The target was the HTH LytTR-type domain-containing protein from Runella.

Target sequence: MMNTYSFPLSTLGLPNLMIQTSDGKRPVNISEIVFLESARNYTFAYLTDGSRVITSKTIGIFESPFAKHGFIRINKSIIANLSYITESCKNEGYAIRLLNGQWHTCSRRRTSKVKKVIKQLKTL

Starting binder sequence: QPERFLSKRAQLYAYMVGALDEDPKAFLKAVGMSASDFEGSESDALDEIVEAIKSMSEKQVDELLDAYDAFLENPKGLKELLRALFRQ

Predicted starting complex, target first:
Amino acid sequence: MMNTYSFPLSTLGLPNLMIQTSDGKRPVNISEIVFLESARNYTFAYLTDGSRVITSKTIGIFESPFAKHGFIRINKSIIANLSYITESCKNEGYAIRLLNGQWHTCSRRRTSKVKKVIKQLKTL
Amino acid sequence: QPERFLSKRAQLYAYMVGALDEDPKAFLKAVGMSASDFEGSESDALDEIVEAIKSMSEKQVDELLDAYDAFLENPKGLKELLRALFRQ
Repeated sequence: MMNTYSFPLSTLGLPNLMIQTSDGKRPVNISEIVFLESARNYTFAYLTDGSRVITSKTIGIFESPFAKHGFIRINKSIIANLSYITESCKNEGYAIRLLNGQWHTCSRRRTSKVKKVIKQLKTL
Repeated sequence: QPERFLSKRAQLYAYMVGALDEDPKAFLKAVGMSASDFEGSESDALDEIVEAIKSMSEKQVDELLDAYDAFLENPKGLKELLRALFRQ
């Protein structure tokens, strides 16, 4: 049985992310989130079980609250959970791979910091 | 399913990087660092955070992680704890 360091998003002042199921809705635990992706005026949350959910909030609203919980914004569209970065690549820029196997390119202005943070996390 | 969880020290680092990003001046003040010491280099601040965390005992890491959960409700308490840990 896996133990995770997590707690309900509402206890952190964050908007609740709700998963719609056949029986209703449930809050999304922050530890279930691999990354957030911008979808115009909405945000997708991609979960560890391979599913994704949608919220009515734009991605910028999540940047600061999620940073406090080990997420980092890597470009205009992606806020990634540092716990779920599985690979990085330095060819012609900087890209990271997430638990779901997808690669995402860091924006030029964010690359120096993201690269350093990922490198330093590996030392800890 | 691969399991990738940050160690306690790595989680604490991620939290502190987030606090630095949210309000650099408040973070630096709380940990007793001068803004002039880091004017041209966020990289230097990141290095100092890593070195501070590496120097902490397991008990200090646990206490700070617990205090960080409380930070969201009482920033003054976390600020005082961070000040003690970084200033020695």

All structures and binding outcomes described here were computed rather than measured.

## Round 1

Gln1Arg + Ser43Ala + Leu46Ala altered a loop residue with no steady target contact and two helix 3 residues that lay against target Lys116, Ser43 also hydrogen-bonding to it. Under these substitutions, predicted affinity fell sharply. No reliable pose emerged. Weakening the hold on Lys116 was a plausible cause, though no single substitution could be blamed.

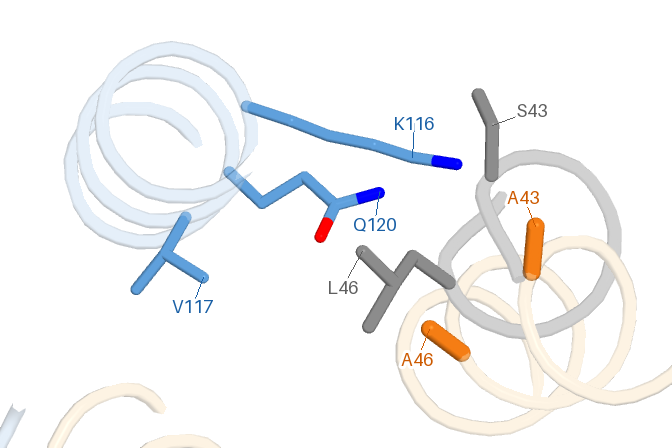
Ser43Ala and Leu46Ala near target Lys116, Val117 and Gln120, with old side chains gray, new ones orange and target residues blue. Throughout, dashed lines are the polar contacts of just the one model drawn; the text follows the consensus of the predictions, so the two can differ.

## Round 2

In Ser7Trp + Lys54Leu + Leu72Thr, the original serine hydrogen-bonded to the backbone of target Leu124, the lysine packed against Leu124, and the leucine grazed target Lys68 and His69. There was reason to expect much weaker binding. The binder could not be placed with confidence, and the three effects could not be separated.

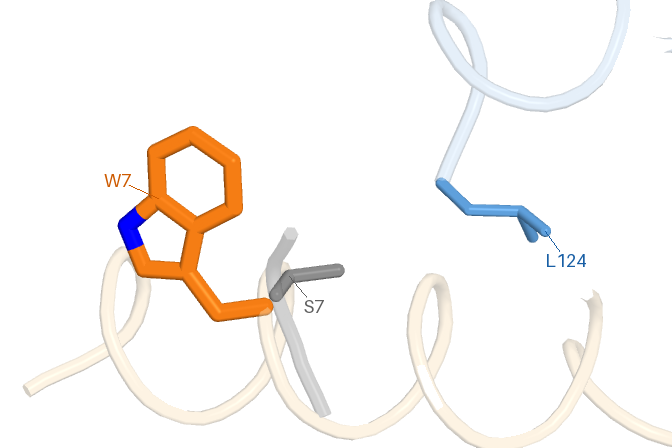
Ser7Trp beside target Leu124, with the variant overlaid on the earlier pose.

## Round 3

Leu72Val shortened the helix 4 residue that grazed target Lys68 and His69. One would expect this variant to bind more tightly than the starting binder, and it became the parent sequence. In a shifted pose, valine packed against both residues, while binder Ala14 reached target Leu82 and binder Glu73 hydrogen-bonded to His69. The smaller side chain may have let the helix settle closer.

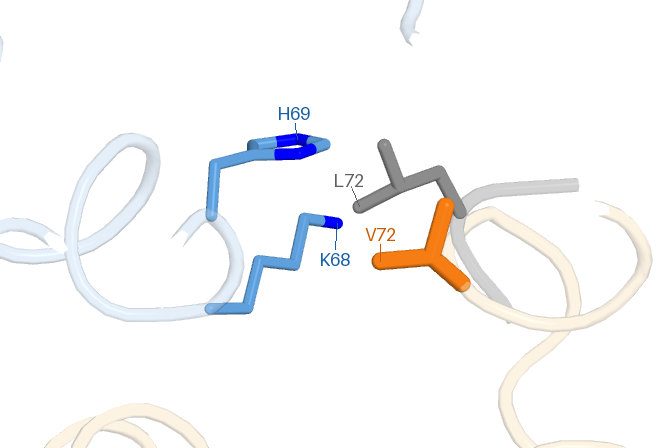
Leu72Val near target Lys68 and His69, with the old binder overlaid on the new pose.

## Round 4

Ala10Met enlarged a helix 1 residue that lightly touched target Leu121 and Leu124. The predicted verdict for binding was impairment. Methionine packed against both leucines, but the pose moved, and binder Leu6, Ser7 and Ala14 each lost a contact. The added bulk probably displaced its neighbors.

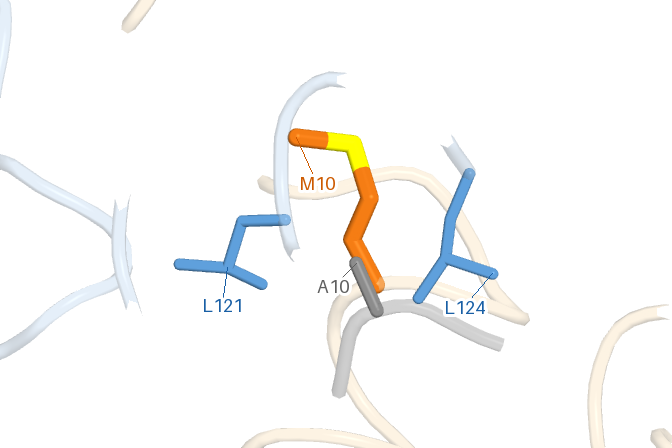
Ala10Met beside target Leu121 and Leu124.

## Round 5

Asp21Asn removed the charge from a helix 1 residue that formed a salt bridge with target Lys113. The modelled complex seemed far more loosely bound. Asparagine made only a hydrogen bond to the lysine, and helix 4 lost contacts as the pose shifted. Since the two side chains are similar in size, charge was the likely requirement.

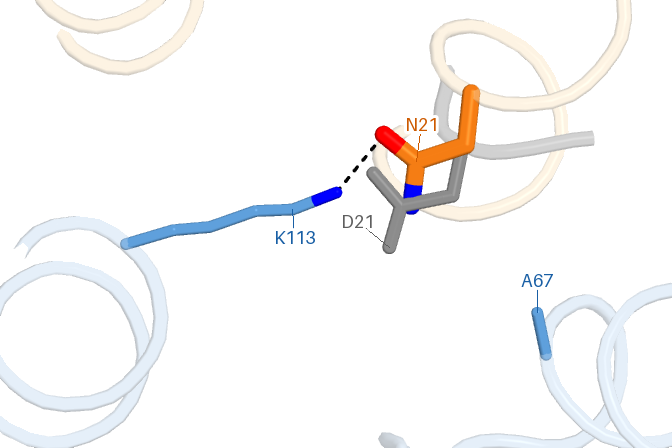
Asp21Asn near target Ala67 and Lys113.

## Round 6

Leu46Glu placed an acid in helix 3, where leucine packed against target Lys116 and Val117. The complex was predicted to form much less readily. Glutamate made salt bridges with target Lys113 and Lys116, but the Val117 contact disappeared and binder Glu42 lost its own bridge to Lys113. The new charge apparently competed with an existing pair while sacrificing nonpolar packing.

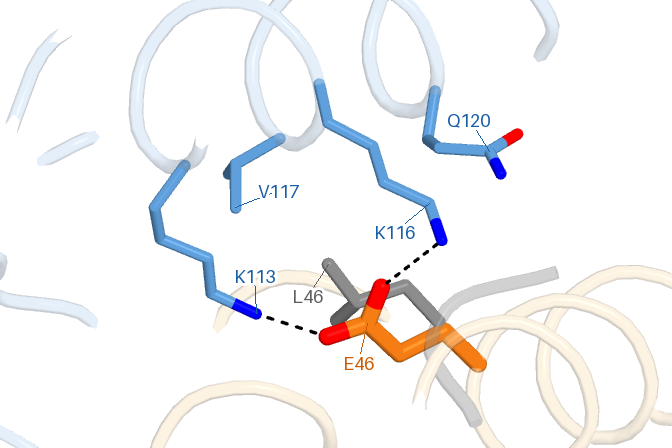
Leu46Glu among target Lys113, Lys116, Val117 and Gln120.

## Round 7

Tyr15Ser removed a helix 1 aromatic ring that rested on target His69. Under this substitution, computed affinity went down. Serine merely brushed target Lys68, and binder Ala14, Tyr68 and Val72 lost contacts in a shifted pose. It was probably too short to replace the ring.

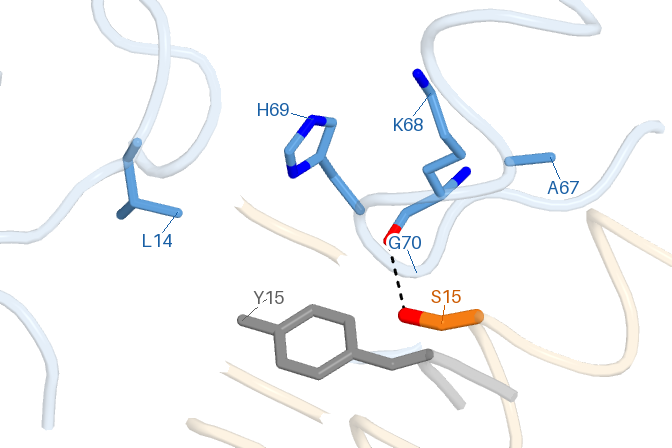
Tyr15Ser near target Lys68, His69 and Gly70.

## Round 8

Gly18Val added a side chain where helix 1 just touched target Ala67 and Lys68. There was reason to expect far weaker binding. Valine packed against Ala67, but binder Glu42, Ser43 and Tyr68 each lost an interaction. Glycine may have allowed a close approach that a branched residue obstructed.

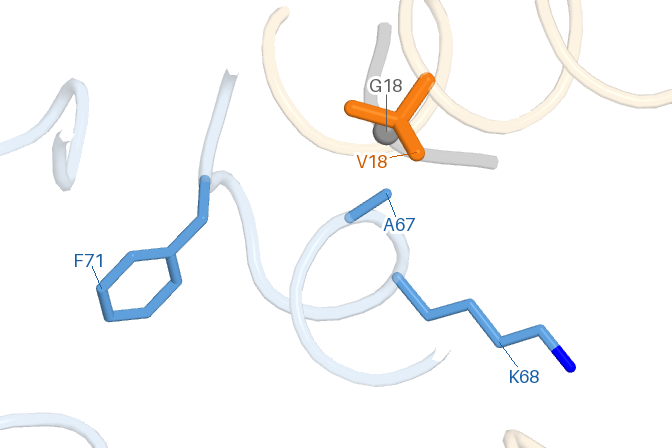
Gly18Val near target Ala67, Lys68 and Phe71.

## Round 9

Tyr15Ile exchanged the ring on target His69 for a branched aliphatic group. One would expect this variant to bind more weakly than the parent sequence. Isoleucine packed against target Lys68 instead, the pose shifted, and binder Val72 lost both its contacts. Neither serine nor isoleucine preserved the His69 packing, suggesting that the ring's reach and shape mattered.

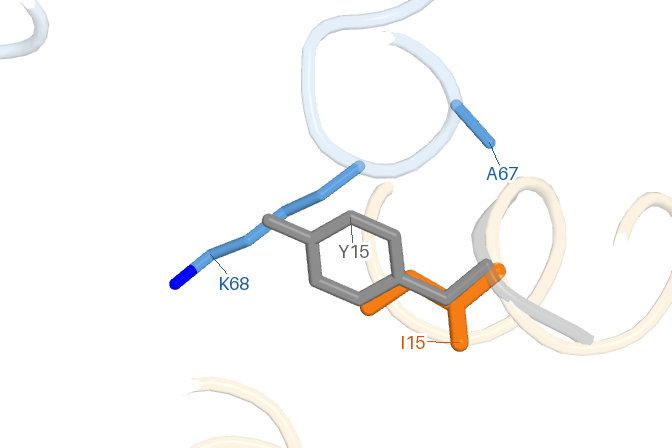
Tyr15Ile near target Ala67 and Lys68, with the old binder overlaid on the new pose.

## Round 10

Tyr13Pro replaced a helix 1 residue that packed against target Val117, Gln120, Leu121 and Leu124 and hydrogen-bonded to Gln120. The predicted verdict was severe impairment. No dependable pose was found. Proline removed the ring and, lacking a backbone amide hydrogen, may also have disrupted the helix.

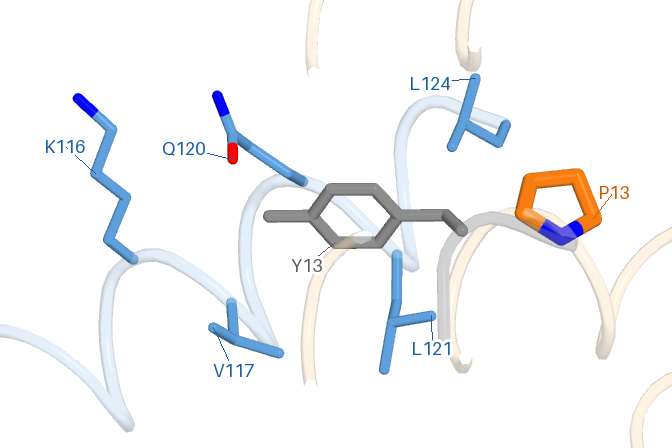
Tyr13Pro near target Val117, Gln120, Leu121 and Leu124, with the variant overlaid on the earlier pose.

## Round 11

Asp47Ala removed a helix 3 carboxylate that formed a salt bridge with target Lys116 and a hydrogen bond with target Gln120. The complex seemed much more loosely bound in the prediction, and its arrangement became uncertain. A methyl group can make neither interaction, so the aspartate had probably served as an anchor.

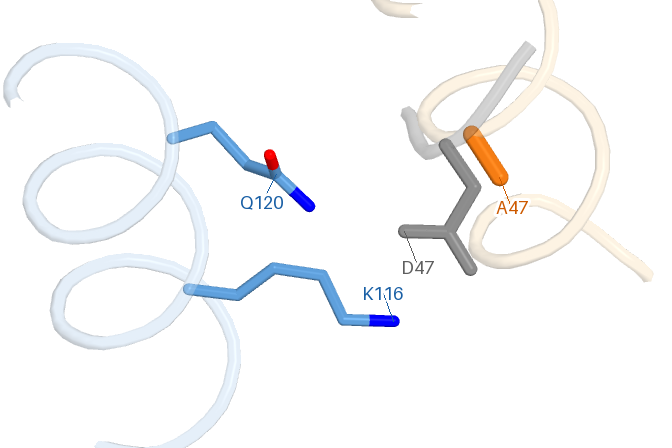
Asp47Ala near target Lys116 and Gln120.

## Round 12

Ser43Thr added a methyl group to a residue that packed against target Lys116 and hydrogen-bonded to it through both backbone and side chain. The complex was expected to form less readily. Threonine kept the packing and backbone bond but lost the side-chain bond, perhaps because branching turned its hydroxyl away.

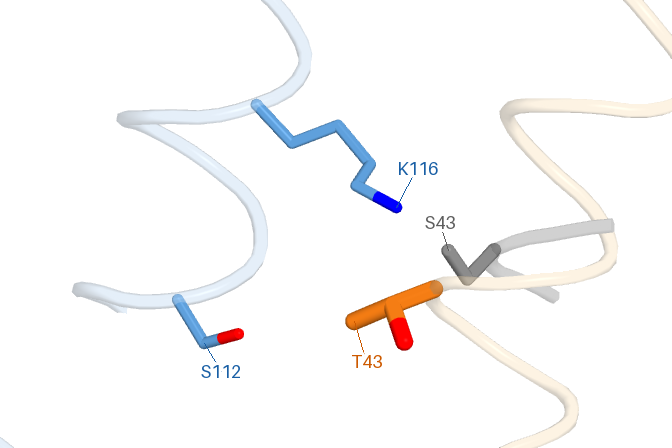
Ser43Thr near target Ser112 and Lys116.

## Round 13

Ala19Ile enlarged a helix 1 residue with no steady target contact. Under this substitution, predicted affinity went up, and the variant, which retained Val72, became the parent sequence. Isoleucine made no steady contact either, although binder Glu22 gained a hydrogen bond to target Ser64 and a salt bridge to target Lys68. Any benefit was presumably indirect, and the contacts did not establish its cause.

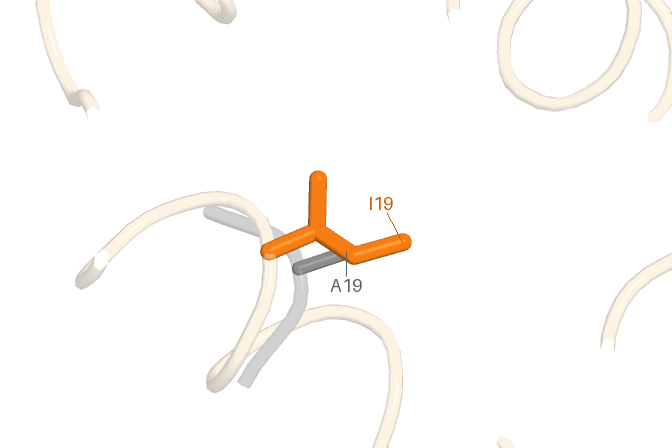
Ala19Ile, with no target residue close enough to be drawn.

## Round 14

Glu22Asp shortened the acid that engaged target Ser64 and Lys68. There was reason to expect binding neither stronger nor weaker, so the parent sequence stood. Aspartate kept the Ser64 hydrogen bond and Lys68 packing but lost the salt bridge, which evidently contributed little here.

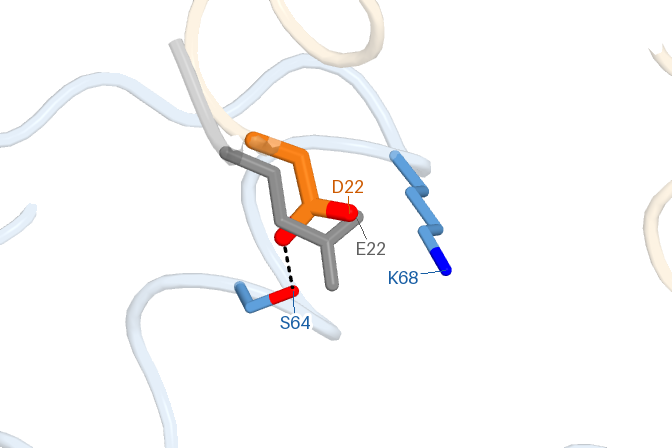
Glu22Asp near target Ser64 and Lys68.

## Round 15

Leu6Ile changed the branching of a loop residue packed against target Leu82, Ser83 and Leu121. One would expect this variant to bind more weakly than the parent sequence. The pose shifted, and isoleucine touched only Ser83 and Leu121. Branching nearer the backbone probably fitted this surface less well.

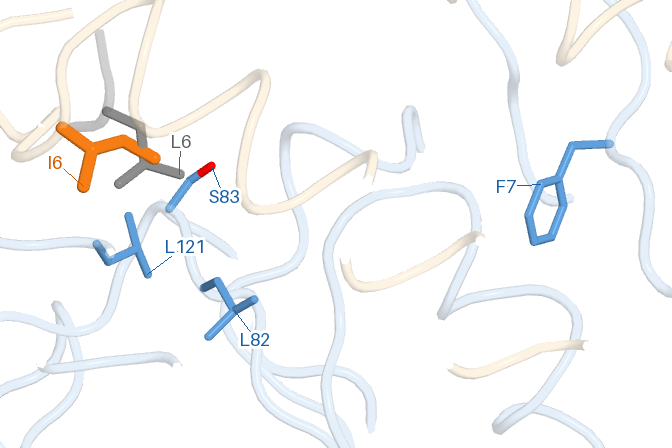
Leu6Ile among target Phe7, Leu82, Ser83 and Leu121.

## Round 16

Ala14Lys + Glu22Asp + Val50His replaced an alanine on target Leu82, the glutamate at target Ser64 and Lys68, and a valine on target Gln120 and Leu124. The predicted verdict was essentially no change, and the parent sequence was kept. Lysine added packing on target Gly70 and a hydrogen bond to target Ser83, while histidine added hydrogen bonds to target Thr123 and the Gln120 backbone. Losses elsewhere, including binder Gln11's bond to Ser83, may have offset these gains.

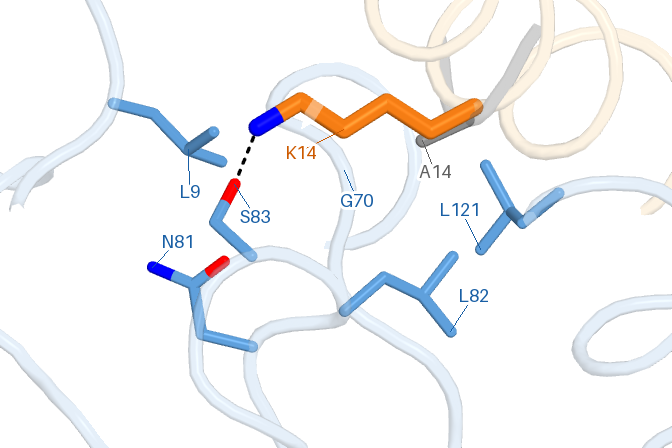
Ala14Lys near target Gly70, Leu82 and Ser83.

## Round 17

Ala14Lys + Glu22Asp + Val72Leu combined the same two helix 1 substitutions with a return to leucine at position 72, where valine now only grazed target Lys68 and His69. The modelled complex seemed more tightly bound, and all three were kept. In a shifted pose, Lys14 again engaged target Gly70, Leu82 and Ser83, Asp22 bonded to target Ser64 and formed a salt bridge with Lys68, and Leu72 packed against His69. The gain could not be assigned to one substitution, but alongside round 3 it suggested that the preferred residue at position 72 depended on context.

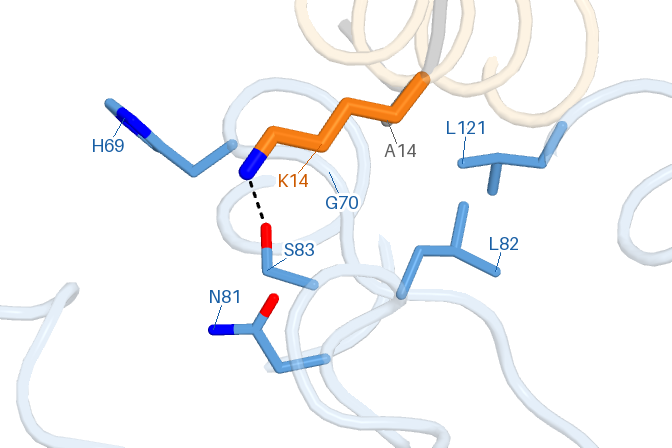
Ala14Lys near target His69, Gly70, Leu82 and Ser83.

## The final design

The round 17 variant was the best overall, predicted to bind far better than the starting binder through a confidently modelled interface. Its net substitutions were Ala14Lys + Ala19Ile + Glu22Asp.

Final binder sequence: QPERFLSKRAQLYKYMVGILDDDPKAFLKAVGMSASDFEGSESDALDEIVEAIKSMSEKQVDELLDAYDAFLENPKGLKELLRALFRQ

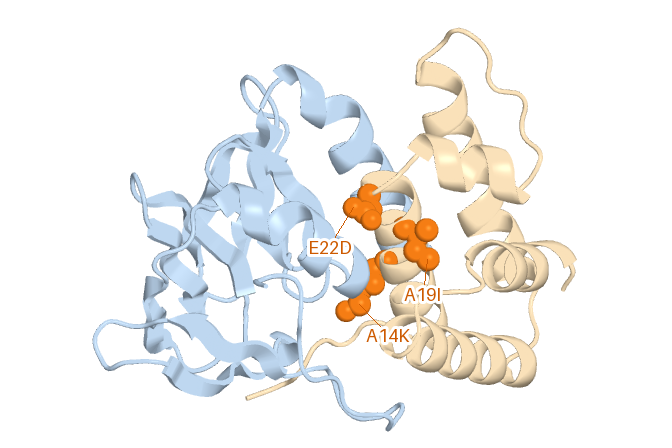
The final complex, with the target pale blue, the binder pale orange and side chains that differ from the start as orange spheres.

## What the predictions favored

Against the target helix bearing Val117, Gln120, Leu121 and Leu124, the predictions favored nonpolar packing from binder Tyr13, Leu46 and Leu6, with a small residue at position 10. Target Lys113 and Lys116 called for well-placed acids, binder Asp21 and Asp47, and for the hydroxyl of binder Ser43.

Around target Lys68 and His69, the preferred binder residues were tyrosine at 15, glycine at 18, either acid at 22 and, depending on context, valine or leucine at 72. Binder Lys14, reaching target Leu82 and Ser83, belonged to the best combination, and Ile19 appeared to help indirectly.

The predictions argued against neutralizing binder Asp21 or Asp47, putting an acid at 46 or proline at 13, removing the ring at 15, adding bulk at 10 or 18, and branching next to the backbone at 6 or 43. A new contact was seldom worth the loss of established ones.